A lysine sits in a loop of the bacterial RQC P-site tRNA stabilizing factor, just after two isoleucines and just before two arginines. That meeting of oily and positively charged side chains was part of the surface our nanobody faced. Nothing was measured at the bench: the structures and all effects on binding came from a model.

Here is the target: MRLDKYLKVSRIIKRRTIANELCDAKHVSVNGKVQRASYDVKEGDVIEIRMGERIIKVQVLNVLEHATKVNANEMYKPL

And here is the starting nanobody: QVQLVESGGGLAKPGGSLRLSCVATGTSENIYNVGWYRQAPGKDRELVAEIILGKYKVYADSVKGRFTISRDDAKNAVYLQMSDLKSEDTAVYYCNIDLNIFGRDRADQYDYWGQGTRVTVSS

In silico complex, binder last:
């Protein structure tokens, strides 16, 4: 699954276009490396999103093509 | 307890302006996602404007260029500056605030809605 889609489906980022912009602006790292929106997310990946002084860090637990509000929280754990 | 206090609604003439305010009280948490929605009589509630991740502004096409969303983090406040008002803008306007996405046991405990403020645009 593309990184921008994963961030949207997991509800970490509400809008896919915003997830794409953050990746293009190099604010998103996976396993310590800045990644493009097209990066293929894998279980166990550690995603870090930098927004000024705020850092959002999660570990990918599951990659679901379609997630409800309830099971979207099961796709990752906060770090 | 968290409360949302909306203000600034009322009656306006076509071409006029109003400024809506929404202040969150009862919390010191960060406001992460904020938005204004509206519901006209007989219609579904629709997005007007929002700020996502504290930064990214999104507008409905019908209000682009006329409405501006802004925030004041020191006051836990969000504003909607409405300009060039039209009769189509007549609706009840609702504030929506999401205080935090992480460190939460219950995601829905941080998704709050105001009671609404009425905007009427008539000649």
């Amino acid at each position: 699954m593309r990184l921008d889609k994963y961030l949207k489906v997991s509800r970490i980022i509400k809008r896919r276009t915003i997830a794409n912009e953050l990746c293009d602006a190099k604010h998103v790292s996976v396993n310590g490396k800045v990644q493009r929106a097209s990066y293929d997310v894998k279980e166990g990946d550690v995603i870090e999103i930098r927004m000024g002084e705020r850092i959002i860090k999660v570990q990918v637990l599951n990659v679901l093509e379609h997630a409800t509000k309830v099971n979207a929280n099961e796709m990752y754990k906060p770090l | 307890q968290v409360q949302l206090v909306e203000s600034g609604g009322g009656l306006a003439k076509p071409g006029g302006s109003l400024r809506l305010s929404c202040v969150a009280t009862g919390t010191s948490e960060n406001i992460y996602n904020v938005g204004w929605y509206r519901q006209a009589p007989g219609k579904d509630r629709e997005l007007v404007a929002e700020i996502i991740l504290g930064k990214y502004k999104v507008y409905a096409d019908s209000v682009k260029g006329r409405f501006t969303i802004s925030r004041d983090d020191a006051k836990n406040a969000v504003y909607l500056q409405m300009s060039d008002l039209k009769s189509e803008d007549t609706a009840v306007y609702y504030c929506n605030i999401d205080l935090n996405i992480f460190g939460r046991d219950r995601a829905d405990q941080y998704d709050y809605w105001g009671q609404g403020t009425r905007v009427t645009v008539s000649s």

Residues are numbered straight along each chain, without an antibody scheme, and every replacement was on the binder.

We began with S28T in CDR1 and I52V and K55F in CDR2. The starting design could not be placed reliably on the target, so the old residues had no known partners. The predicted effect was neutral. The pose stayed uncertain, and the starting design remained the current lead.

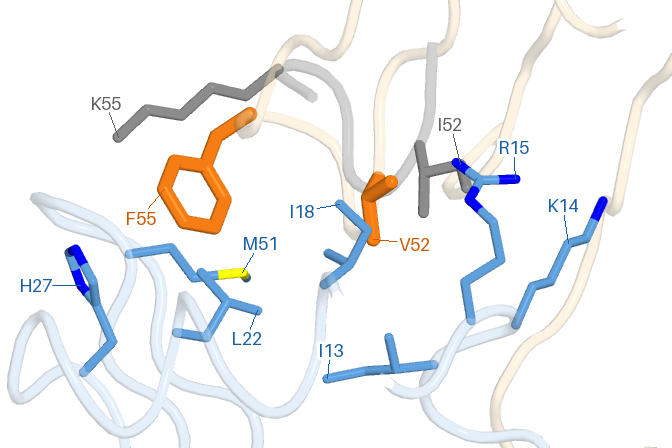
I52V and K55F near the target's I18, L22, H27 and M51, with old side chains gray, new ones orange and target residues blue. Each close-up shows one of several predicted models, with close polar atoms joined by dashes; a bond that most other predictions lack is treated as absent in the text.

The second step combined N33D in CDR1, K55F in CDR2 and D98Y in CDR3, again with no known partners. The calculation strongly favored it, and it became the current lead. F55 lay against the target's H27 and M51, while Y98 rested on the target's K14 and hydrogen-bonded to its R11 backbone. D33 made no lasting contact. The two rings plausibly anchored the binder, though K55F had not sufficed in the previous combination.

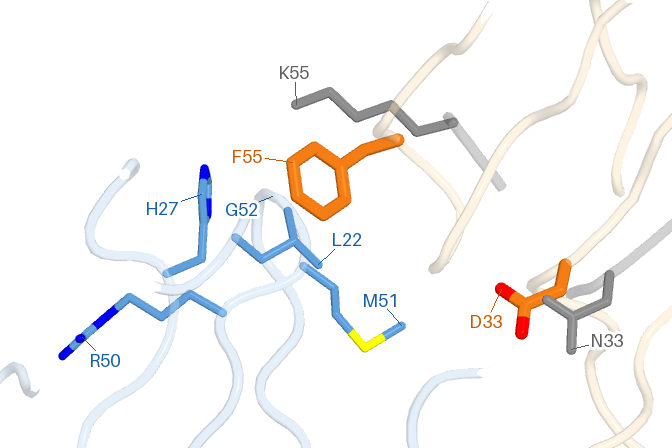
K55F and N33D, with the target's L22, H27 and M51.

Next came D105Y in CDR3, where the aspartate's backbone bonded to the target's N73. This was predicted to bind worse. The tyrosine only grazed N73, and the binder's Y98 lost its bond to the target's R11. The bulkier residue may have unsettled the loop.

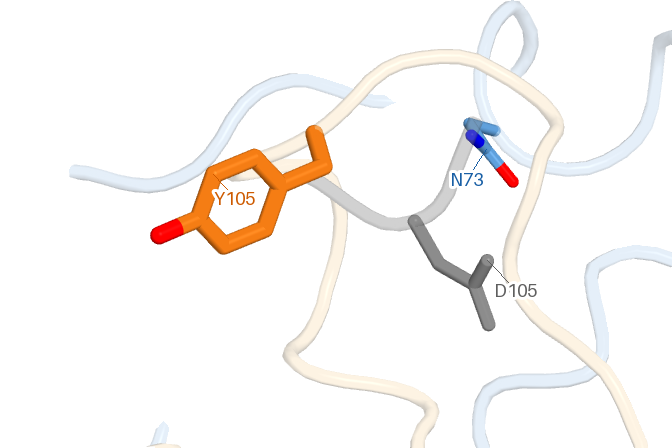
D105Y beside the target's N73.

Then we had L53S in CDR2 and Y110F in CDR3. The leucine had nestled against the target's I13 and M51, the tyrosine against its R11 and K69. The predicted effect was strongly negative, and no reliable pose remained. Losing either a hydrophobic side chain or a hydroxyl could have been responsible.

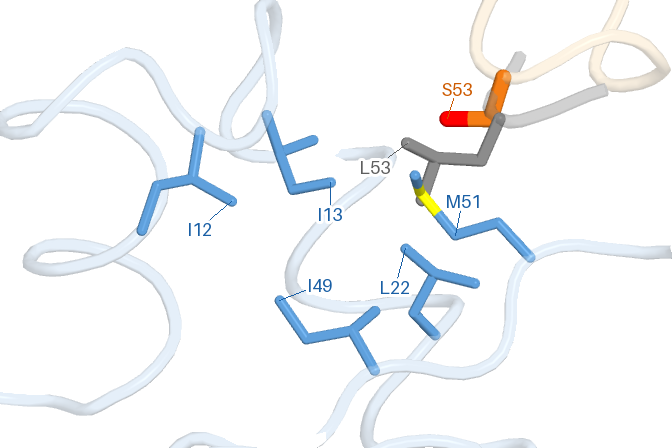
L53S among the target's I12, I13, L22, I49 and M51.

D105L and D108L replaced two CDR3 aspartates, the first bonded through its backbone to the target's N73, the second brushing its K69. The pair was predicted to weaken binding greatly, and the pose became uncertain. Perhaps the loop needed these polar residues, but their sparse contacts explained little.

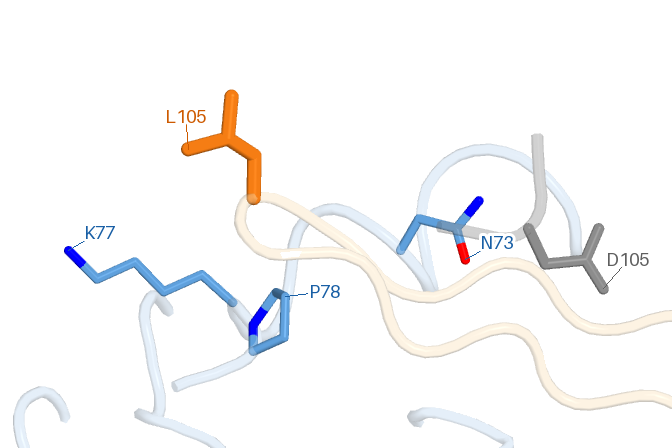
D105L laid onto the earlier pose, near the target's N73, K77 and P78.

The following step joined E50G in CDR2 with R106H and D108N in CDR3. The glutamate had formed salt bridges with the target's K14 and R15; the others had lightly touched its N73 and K69, respectively. The calculation heavily disfavored this design and could not place it. Removing the counter-charge to the basic loop was a likely cause, though it was not tested alone.

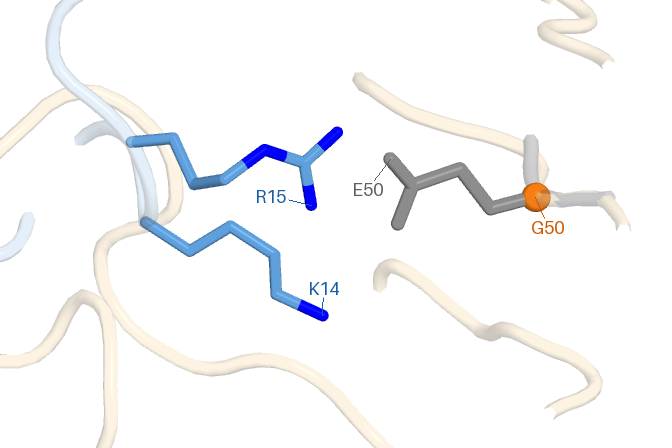
E50G laid onto the earlier pose, with the target's K14 and R15.

Within CDR3 came N100I, R106Y and D108W. The asparagine had bonded to the target's backbone at R11 and I12, while the other two skimmed its N73 and K69. Predicted binding was worse. I100 leaned on the target's I12 and both new rings on its N73, but the binder's Y110 lost its contacts and its E50 lost the bridge to the target's K14. The added hydrophobic contact apparently did not repay those losses.

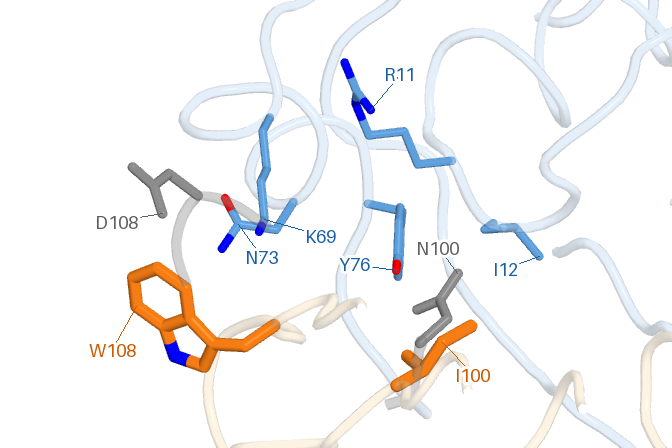
N100I and D108W, with the target's R11, I12, K69, N73 and Y76.

We moved to Y32R in CDR1 and G103R in CDR3. The tyrosine had lain against the target's M51 and R54, and the glycine just reached its Y76 and P78. The predicted effect was sharply negative, with no dependable pose. Extra positive charge may have suited this basic target poorly, or the loop may have needed glycine's flexibility.

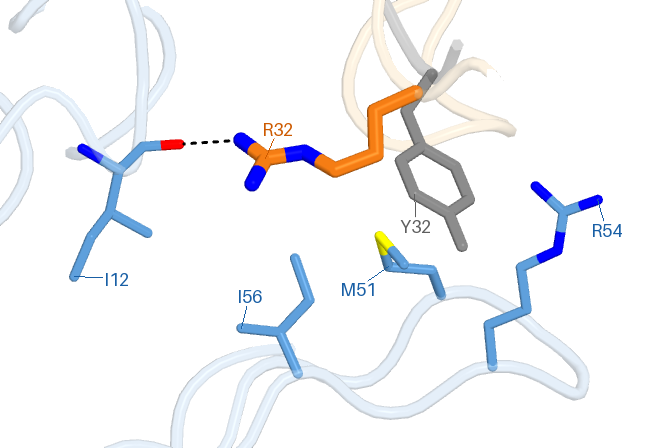
Y32R near the target's I12, M51, R54 and I56.

E29S and I31V changed two CDR1 residues that had no lasting hold on the target. This design was predicted to bind better and became the current lead. Neither new residue made steady contact, but CDR3 adjusted: F102 moved from the target's I56 to its P78, R104 bonded to its N73, and D108 met its V70. Any benefit was probably indirect.

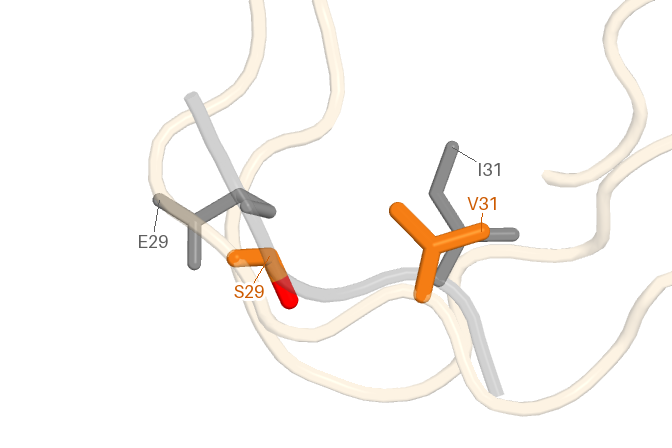
I31V and E29S, with no target residue close enough to draw.

Next were Y32K, Y98D and R106S. The binder's Y32 had rested on the target's R54, Y98 had held its R11 backbone and K14, and R106 had no steady partner. The calculation strongly disfavored the combination. K32 only brushed the target's R11 and I12, and neither D98 nor S106 made lasting contact. An acid near the basic loop seemed a poor substitute for a ring, though the edits could not be separated.

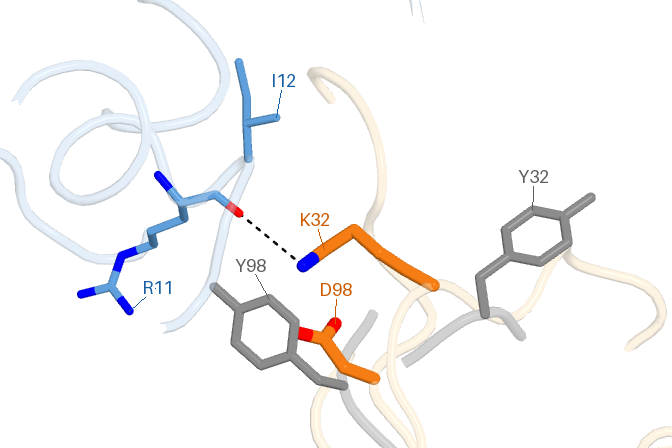
Y32K and Y98D near the target's R11 and I12, with the old binder laid onto the new pose.

Y98V changed only the tyrosine that held the target's R11 backbone and K14. It was predicted to bind far worse, and the pose was no longer reliable. Valine probably lacked the reach, and its side chain cannot form a hydrogen bond.

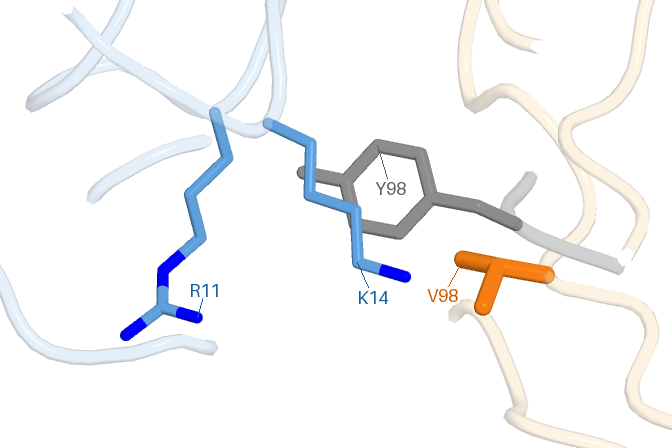
Y98V with the target's R11 and K14.

Then came Y32K, I52S and Y110S. The binder's Y32 had touched the target's R54, and I52 its K14 and I18. Y110 had lain along the target's R11 and K69, bonding to the K69 backbone and to N73. The predicted effect was strongly negative. K32 found the target's I12 backbone, but S52 scarcely reached its I18, or S110 its K69. The serines were probably too small and polar to cover those surfaces.

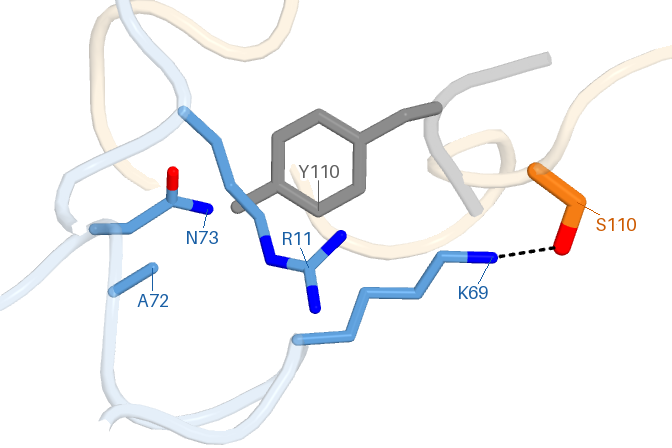
Y110S with the target's R11, K69, A72 and N73.

Y98H put a different ring in place of the tyrosine at the target's R11 and K14. This was predicted to weaken binding severely, and the binder could not be placed with confidence. Aromatic character alone seemed insufficient; tyrosine's length and hydroxyl likely mattered.

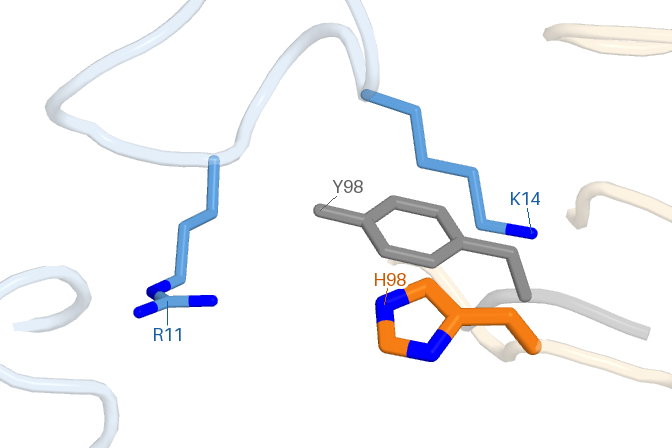
Y98H with the target's R11 and K14.

Another step combined Y56I, I101F and Y110Q. In CDR2, Y56 had covered the target's helical I18 and bonded to its E21. In CDR3, I101 had sat against the target's Y76 and P78, and Y110 had engaged its R11, K69 and N73. The calculation heavily disfavored the design, leaving no trustworthy pose. Disturbing several patches at once may have been too much.

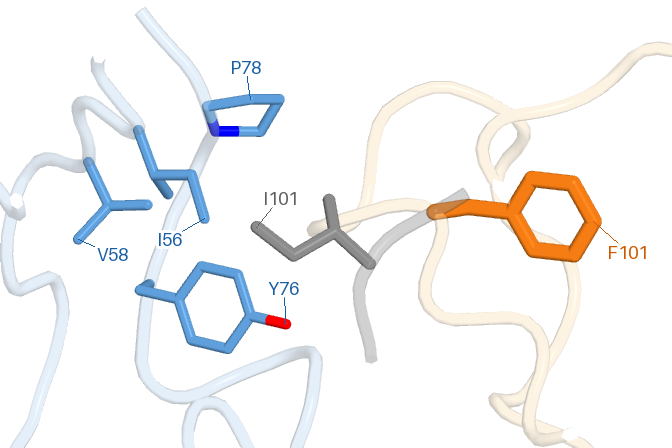
I101F near the target's I56, V58, Y76 and P78.

E50D, R104G and D108Q followed. The glutamate had bridged the target's K14 and R15, the arginine had bonded to its N73, and D108 had touched its K69 and V70. Predicted binding was much worse. The pose shifted, D50 kept only the bridge to K14, and the other two made glancing contacts. Aspartate preserved the charge but perhaps lacked the reach.

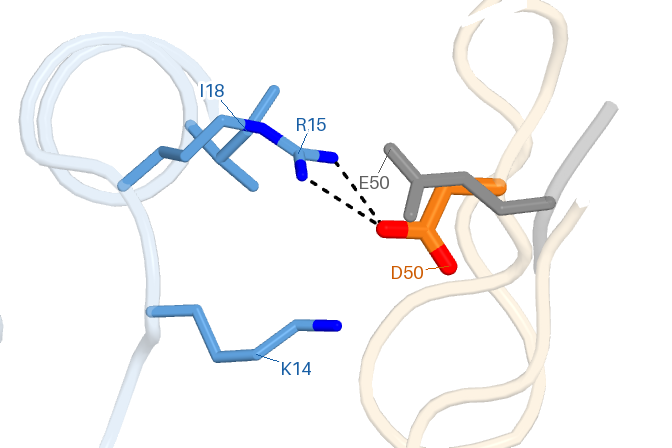
E50D with the target's K14, R15 and I18.

F102I replaced a CDR3 ring that rested on the target's P78. The predicted effect was strongly negative. The isoleucine actually touched more of the target, at I56, Y76 and P78, but the binder's I101 lost Y76 and P78, and its R104 let go of N73. The new side chain seemed to have displaced its neighbor.

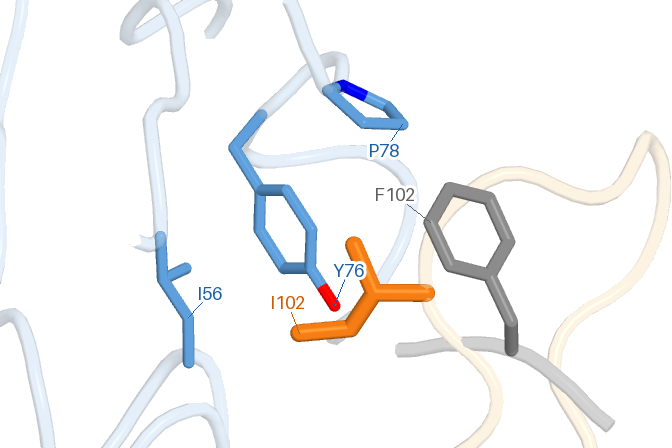
F102I with the target's I56, Y76 and P78.

We then had Y32K, F55I and Y98D. The binder's Y32 had met the target's R54, F55 its L22, H27 and M51, and Y98 its R11 and K14. This was predicted to bind far worse. The pose shifted, and although K32 bonded to the target's R11 backbone, I55 and D98 had no steady partners. That bond apparently could not make up for the missing rings.

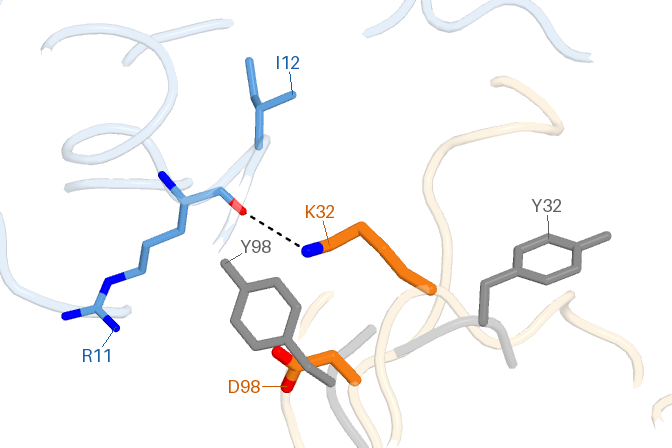
Y32K and Y98D beside the target's R11 and I12, with the old binder laid onto the new pose.

I52V trimmed a CDR2 residue that touched the target's K14 and I18. It was predicted to strengthen binding and became the current lead. Valine kept the I18 contact, while the binder's framework Y37 gained hydrogen bonds to the target's K14 and R15, and its V31 reached the target's M51. Valine may have made room for the basic loop while staying hydrophobic, unlike the earlier serine. In the first step, without a settled pose, this replacement had shown no benefit.

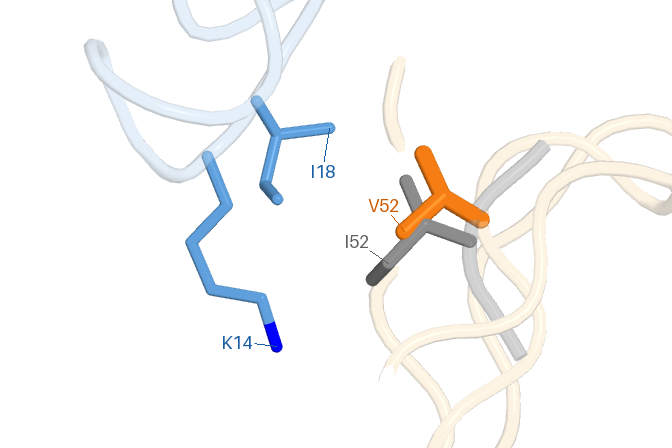
I52V with the target's K14 and I18.

That design was the best overall, with a confidently modelled interface and far better predicted binding than the start. It carried E29S, I31V, N33D, I52V, K55F and D98Y.

Here is its sequence: QVQLVESGGGLAKPGGSLRLSCVATGTSSNVYDVGWYRQAPGKDRELVAEIVLGFYKVYADSVKGRFTISRDDAKNAVYLQMSDLKSEDTAVYYCNIYLNIFGRDRADQYDYWGQGTRVTVSS

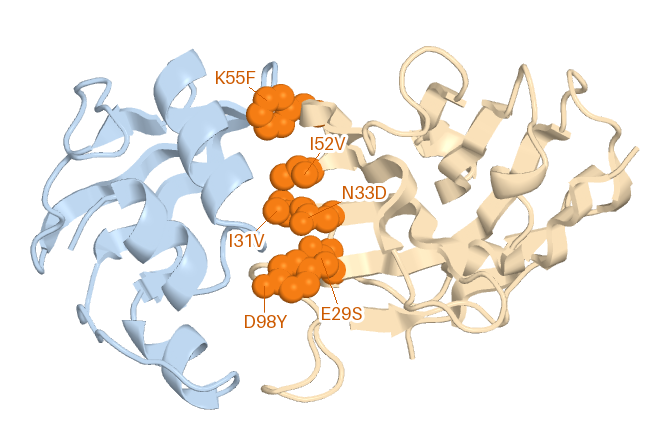
The whole final complex, with the target pale blue, the binder pale orange and side chains that differ from the start as orange spheres.

So what did this target want? At its basic loop, the predictions favored tyrosine at binder position 98, glutamate at 50, and hydrogen-bonding partners at Y37 and N100. Over its I13, I18, L22 and M51, they favored a hydrophobic CDR2 face of V52, L53, F55 and Y56, with Y56 also bonding to the target's E21. They favored keeping the binder's I101 and F102 at the target's P78, and its Y110 along the target's R11 and K69.

The clearest evidence came from single replacements, which favored valine at binder position 52 and disfavored valine or histidine at 98, isoleucine at 102 and tyrosine at 105. The combined steps argued, less conclusively, against trading interface residues for small polar ones, adding positive charge, or replacing the CDR3 aspartates with bulky hydrophobic side chains.